Interviewer: The target is a PAS domain-containing protein from Algibacter.

Target sequence: MKTKQGPLKSWDIYAMYLSNQSKSFRINEDIKTLSIFKDKYNWNFNISSTLHDIEFDAIVLTSANREIAWVNRGFTKMTGYPIKLAIGKKPSFLQGEQTSKASLGRIRKRLKDGSPFTEYILNYKKNGSLYKCELNIYPIKNYENTITHFIAFEKELKYI

Starting minibinder: MADRTDEEFERLFRRVDDGDLDDDGPADREARRAYNIFWFLYADLGSKKAAYRALRRVLRAEQ

Computed backbone of the complex, before any changes:
């Protein structure tokens, strides 16, 4: 950034422009990566339209057995965990003392329902900080109607 | 990026782990994407050698 001149509203417009460019690039990268999974597992799931319609900070992809198969860069920014430390684990590794058992129970029941759902959970970042997370979870089926994966679109809620 | 050897990728990925990359550069974005793809391929294939071969194929297909 060059010298900070001009009014604050000019910087606000420029910052919004840069943010939008970065978001579009990240969504496109996530679509490309998820398309690799779609081809391999024969997903009946519209990746592009879903990612453009949902507001999210992070993506967590799990197998049907709830083991993490992939996370995007936004997950690492949100939680502090690089993909190499998350992959192969269950998302429960993020939980801790203040994570509500009632919330976990609702999530388990909704995962068995086989329909999209939204839930909320308190999780812990790598540095130990507590954060509230909105989970927008979709079961992903193949063309034989078998659930192969769950995809979670996650937002960090700032009011903890 | 697709033509890098395993050793060249490992050096690059150490820089990603160490936080030595500039977030704004196109080359650094490519490195982070390759890093992200490598790790899910490695988890799937169980071999770093196989994951690097698969990574090169993925990156070539995107060119």
């Amino acid at each position: 950034m060059k010298t900070k001149q001009g009014p604050l509203k000019s910087w606000d417009i420029y910052a919004m422009y840069l943010s939008n460019q970065s978001k579009s690039f990240r969504i496109n990268e996530d679509i490309k990566t998820l398309s690799i999974f779609k081809d391999k597992y024969n997903w009946n799931f519209n990746i592009s339209s879903t990612l453009h319609d949902i507001e999210f900070d992070a993506i967590v992809l799990t197998s049907a057995n709830r083991e993490i198969a992939w996370v995007n860069r936004g997950f690492t920014k949100m939680t502090g965990y690089p993909i190499k430390l998350a992959i192969g684990k269950k998302p429960s590794f993020l939980q801790g003392e203040q994570t509500s058992k009632a919330s976990l129970g609702r999530i388990r029941k909704r995962l068995k329902d086989g329909s999209p759902f939204t839930e909320y959970i308190l999780n812990y970042k790598k540095n130990g900080s507590l954060y509230k997370c909105e989970l927008n979870i979709y079961p992903i089926k193949n063309y034989e109607n078998t659930i192969t994966h769950f995809i979670a679109f996650e937002k960090e809620l700032k009011y903890i | 990026m697709a033509d890098r050897t395993d050793e060249e990728f490992e050096r690059l990925f150490r820089r990603v782990d160490d936080g030595d990359l500039d977030d704004d550069g196109p080359a650094d974005r490519e490195a982070r994407r390759a890093y992200n793809i490598f790790w899910f391929l490695y988890a799937d294939l169980g071999s770093k050698k196989a994951a690097y071969r698969a990574l090169r194929r993925v990156l070539r297909a995107e060119q």

Designer: Every structure and binding effect discussed here is a computational prediction rather than a measurement.

Interviewer: Give me a call on R29G in the binder: keep, cut, or indifferent?

Designer: Cut; predicted binding worsens sharply. Arg29, in the binder's second helix, rests against the target's Phe25, and with glycine there no reliable binding arrangement emerges. Glycine removes the side chain and tends to loosen helices, and either could matter. The starting design remains the template, our best so far.

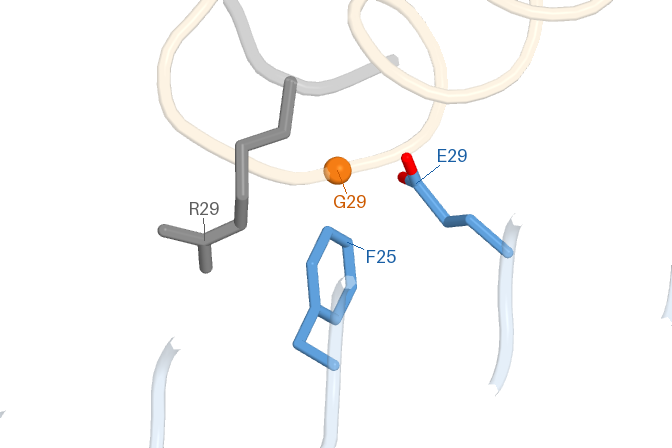
R29G laid onto the earlier design's pose near target Phe25 and Glu29, with the old side chain gray, the new residue orange and the target's residues blue. The close-ups each come from a single predicted structure, whose polar contacts are dashed; the text counts only contacts that most of the models share.

Interviewer: Is V58I, in the third helix, an upgrade?

Designer: No, a predicted downgrade, so valine stays. Both side chains touch the target's Ile36. Binder Glu62 gains a salt bridge to target Lys32, but binder Arg33 comes near that same positive charge and loses its hydrogen bond to the backbone of target Glu29. The extra bulk may nudge the interface unfavorably.

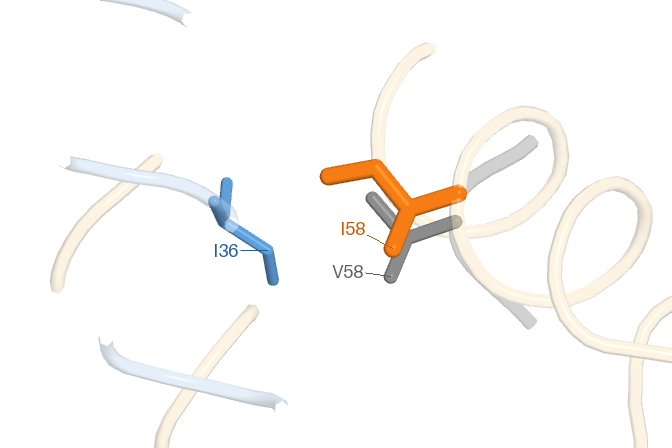
V58I beside target Ile36.

Interviewer: Does N36F compromise recognition of the target?

Designer: Yes, predicted recognition is badly compromised, and we drop it. Asn36, in the second helix, lies against target Trp70 and hydrogen-bonds to it and to the backbone of target Val71. Phenylalanine's side chain can make neither bond, which may be why no dependable complex is predicted.

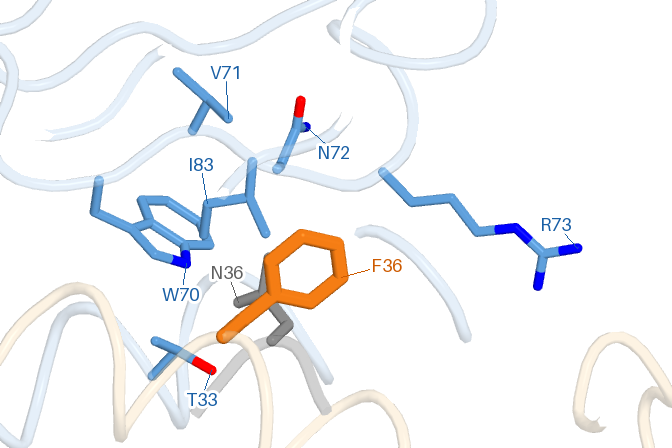
N36F with target Trp70, Val71, Asn72, Arg73 and Ile83.

Interviewer: Should R29N be avoided?

Designer: Not necessarily; it's predicted to be neutral. The binder trades its contact with target Phe25 for a hydrogen bond to target Arg73. Arginine is apparently dispensable, and the trouble with glycine may be having no side chain at all. With nothing gained, the template keeps Arg29.

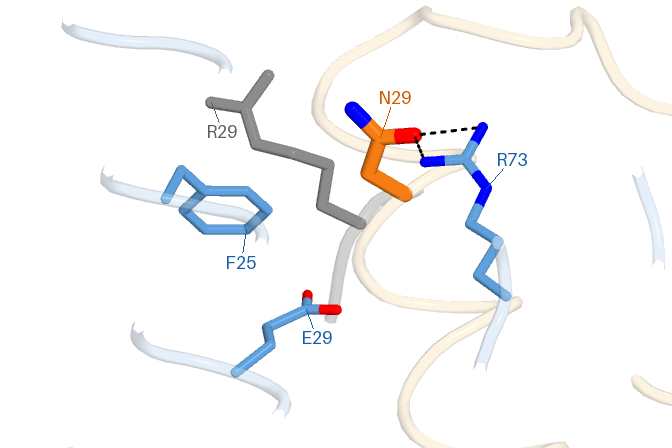
R29N among target Phe25, Glu29 and Arg73.

Interviewer: What's your call on N36Y: keep, cut, or indifferent?

Designer: Keep; predicted binding improves, and this becomes the template. Tyr36 hydrogen-bonds to target Trp70 through its own backbone, nestles against the target's Val71, Asn72, Arg73 and Ile83, and hydrogen-bonds to target Thr76. Binder Asp22 also gains a salt bridge to Arg73. Since phenylalanine fares poorly, I infer that this partly polar site suits a broad ring with a polar tip.

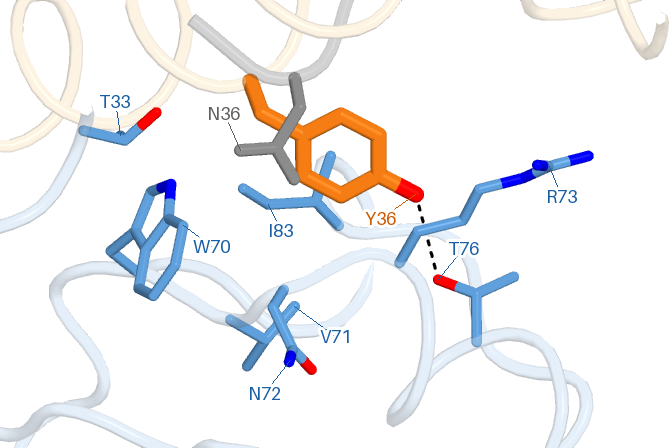
N36Y with target Trp70, Val71, Asn72, Arg73, Thr76 and Ile83.

Interviewer: Is the replacement F40L an upgrade?

Designer: Yes, a predicted upgrade, and it joins the template. In the Tyr36 design, Phe40 reaches from the second helix to the target's Phe37, Lys40, Tyr41, Leu61, Ala69 and Trp70. Leucine keeps Phe37 and Trp70 and turns to the target's Thr33 and Ile36 in place of the rest.

Meanwhile, binder Tyr36 settles against Trp70, though it loses its bond to Thr76, and binder Arg33 moves clear of target Lys32's charge while losing a hydrogen bond to Thr33. Leucine's shape may let the helix sit better on this largely hydrophobic patch.

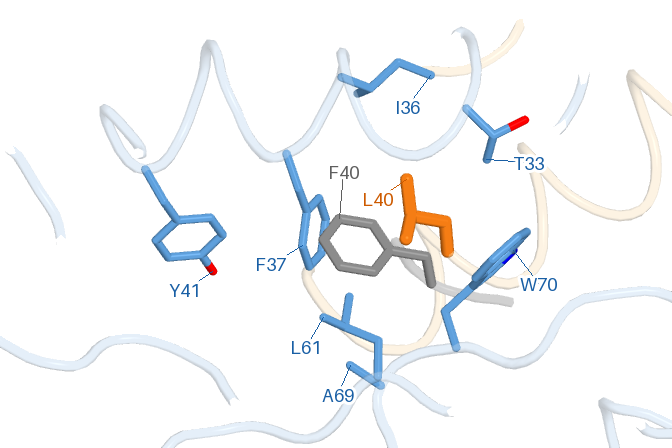
F40L with target Thr33, Ile36, Phe37, Tyr41, Leu61, Ala69 and Trp70.

Interviewer: Does R33K compromise recognition?

Designer: Yes, severely, according to the prediction, so it isn't carried forward. Arg33, also in the second helix, lies against the target's Lys32, whereas the lysine variant finds no convincing pose. Both residues are positive, so charge alone can't account for the difference, and the contacts leave it unexplained.

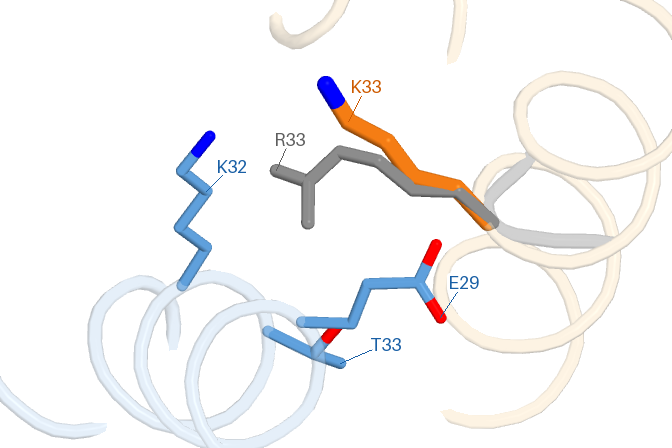
R33K laid onto the earlier design's pose near target Glu29, Lys32 and Thr33.

Interviewer: Should R33H be avoided?

Designer: No, it boosts predicted binding, and His33 enters the template. Histidine retains the contact with target Lys32 and adds one with target Glu29. A compact, mostly uncharged ring plausibly suits a spot flanked by opposite charges, offering a flat surface without bringing another positive group toward Lys32.

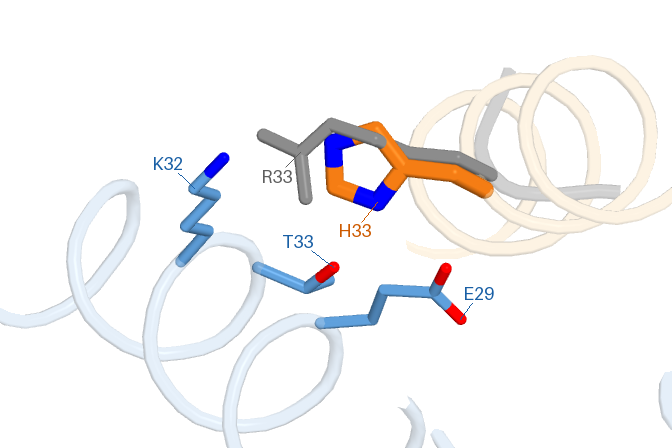
R33H beside target Glu29, Lys32 and Thr33.

Interviewer: Keep, cut, or indifferent on L40I?

Designer: Cut; predicted binding falls steeply. Isoleucine still touches the target's Phe37 and Trp70 but lets go of its Thr33 and Ile36. Binder Tyr36 loses its backbone hydrogen bond to Trp70, and binder His33 parts from target Glu29. New salt bridges elsewhere don't make up for it. Isoleucine has the same atoms as leucine but branches closer to the backbone, so shape is the likely cause.

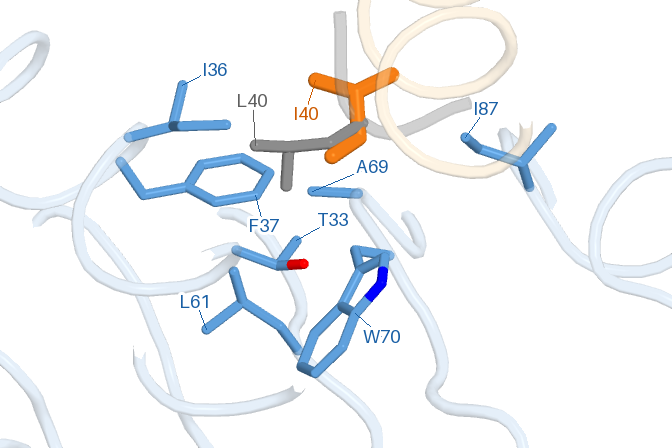
L40I with target Thr33, Ile36, Phe37 and Trp70.

Interviewer: Would W39Y be an upgrade?

Designer: No, more of a sidegrade in the prediction. Both rings extend from the second helix to cover the target's Ile83 and Lys84. Either aromatic seems able to cover that isoleucine and, presumably, the lysine's hydrocarbon stem. The template retains Trp39.

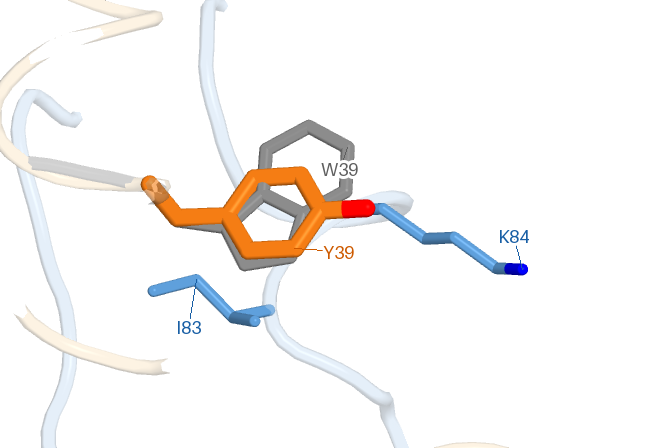
W39Y beside target Ile83 and Lys84.

Interviewer: Does Y36F compromise recognition of the target?

Designer: Yes, predicted recognition suffers greatly, and tyrosine stays. Tyr36 sits against the target's Trp70, Asn72, Arg73 and Ile83, but phenylalanine again yields no trustworthy complex. Only the hydroxyl differs, so it appears important. The contacts don't show why: the template already lacks the bond to target Thr76, and the bond to Trp70 uses the binder's backbone.

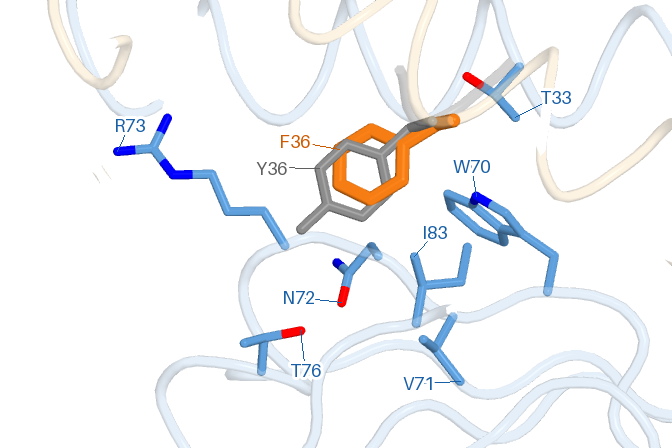
Y36F with target Trp70, Asn72, Arg73, Thr76 and Ile83.

Interviewer: Should we avoid L40V?

Designer: Yes, predicted binding drops a long way. Like isoleucine, valine keeps the target's Phe37 and Trp70 but misses its Thr33 and Ile36. Binder Tyr36 loses both its packing and its backbone bond with Trp70, and binder His33 again leaves target Glu29. These similar losses suggest that branching next to the backbone fits poorly here, so Leu40 remains.

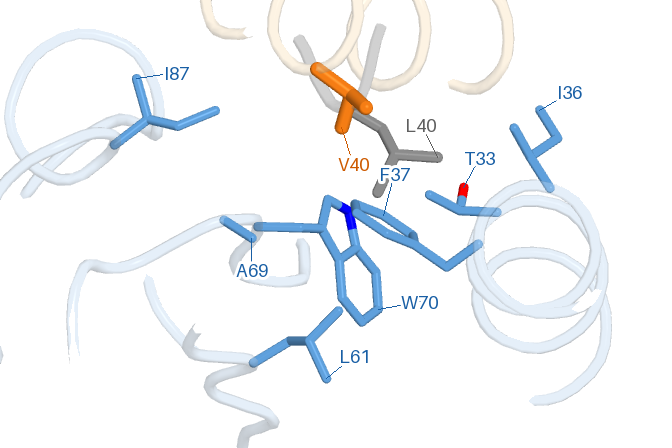
L40V with target Thr33, Ile36, Phe37 and Trp70.

Interviewer: Give me a call on Y36N: keep, cut, or indifferent?

Designer: Cut; predicted binding is far weaker. Tyrosine's broad contact, spanning target Trp70 to Ile83, gives way to no credible pose. Asparagine does support a complex in the starting design, but this template carries Leu40 and His33. Perhaps those residues favor an arrangement that depends on the tyrosine.

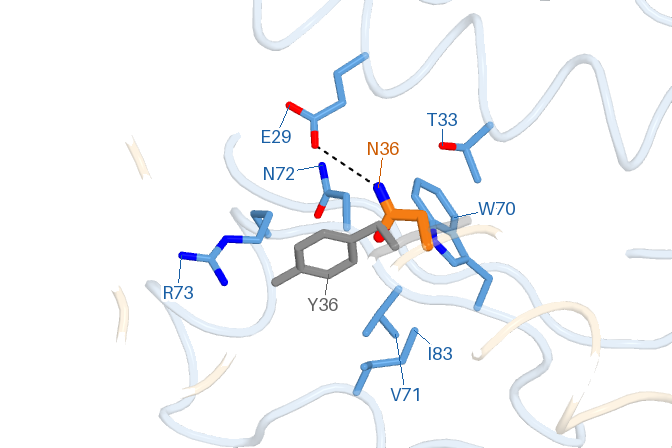
Y36N with target Trp70, Val71, Asn72, Arg73 and Ile83.

Interviewer: Is H33N an upgrade?

Designer: No, it's computed to be a downgrade, so we hold on to His33. Histidine leans on the target's Glu29 and Lys32, while asparagine only grazes the target's Glu29 and Thr33. Being uncharged evidently isn't sufficient, and the ring probably fills space that the smaller amide leaves open.

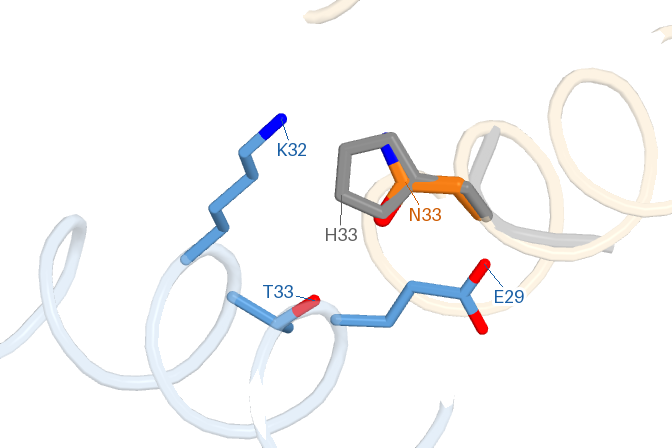
H33N beside target Glu29, Lys32 and Thr33.

Interviewer: Does Y36Q compromise recognition?

Designer: Yes, heavily in the model, and the template is unchanged. Glutamine preserves the backbone bond to target Trp70, adds another hydrogen bond to it and still touches target Asn72. However, it gives up tyrosine's packing against the target's Trp70, Arg73 and Ile83. Hydrogen bonding seems unable to substitute for the ring's surface.

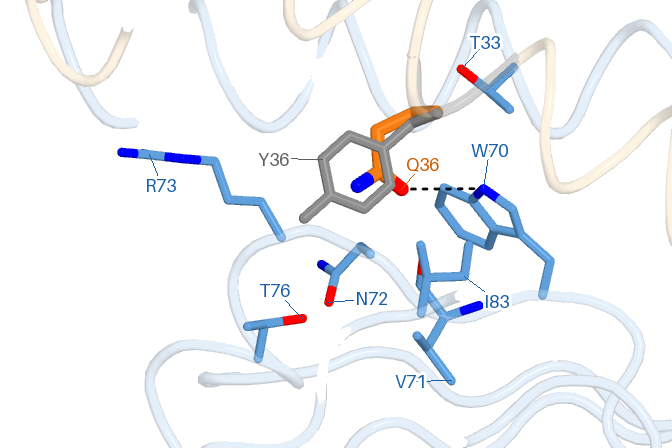
Y36Q with target Trp70, Asn72, Arg73 and Ile83.

Interviewer: Should I37A be avoided?

Designer: Not necessarily; the predicted effect is neutral. Ile37, in the second helix, presses on the target's Thr33 and Ile36, which alanine merely brushes. Binder His33 swaps its contact with target Glu29 for a hydrogen bond to Thr33, and binder Arg32 gains a salt bridge to Glu29. Either the isoleucine contributes little or these shifts compensate. The template keeps Ile37.

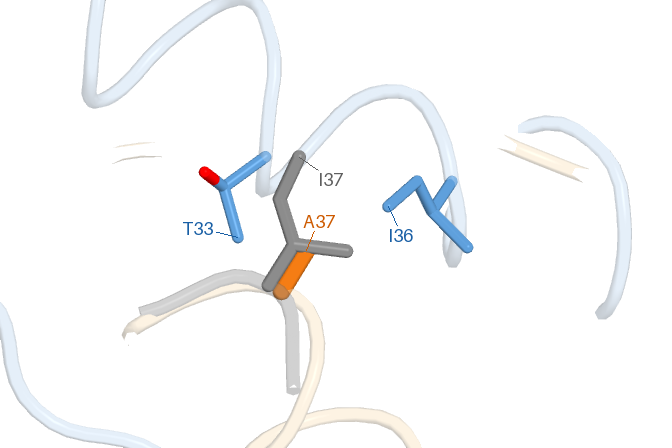
I37A beside target Thr33 and Ile36.

Interviewer: Which design comes out best overall?

Designer: The one carrying R33H+N36Y+F40L. Its predicted binding is far better than the starting design's, and its interface is modelled with confidence.

Final sequence: MADRTDEEFERLFRRVDDGDLDDDGPADREARHAYYIFWLLYADLGSKKAAYRALRRVLRAEQ

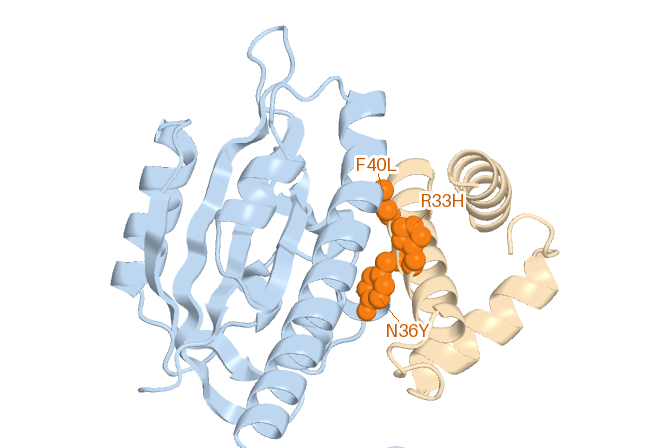
The whole final complex, with the target pale blue, the binder pale orange and the side chains that differ from the start shown as orange spheres.

Interviewer: What does this target want from a binder?

Designer: The predictions favor an interface carried by the second helix, especially binder positions 33, 36 and 40. At 36 they favor tyrosine, with both ring and hydroxyl, against the target's Trp70, Asn72, Arg73 and Ile83. At 40 they favor leucine, spanning the target's Thr33, Ile36, Phe37 and Trp70. At 33 they favor histidine beside the target's Glu29 and Lys32.

Other binder positions look more forgiving: 39 takes tryptophan or tyrosine, 37 isoleucine or alanine, and 29 arginine or asparagine. The binder's Asp17, Asp22 and Asp44 form modelled salt bridges with the target's Lys84, Arg73 and Lys40, respectively, though no trial tests them directly.

The predictions argue against glycine at binder position 29, lysine or asparagine at 33, phenylalanine or an amide in place of Tyr36, isoleucine or valine at 40, and isoleucine at 58. At the central positions, even a chemically similar replacement can cost a great deal of predicted binding.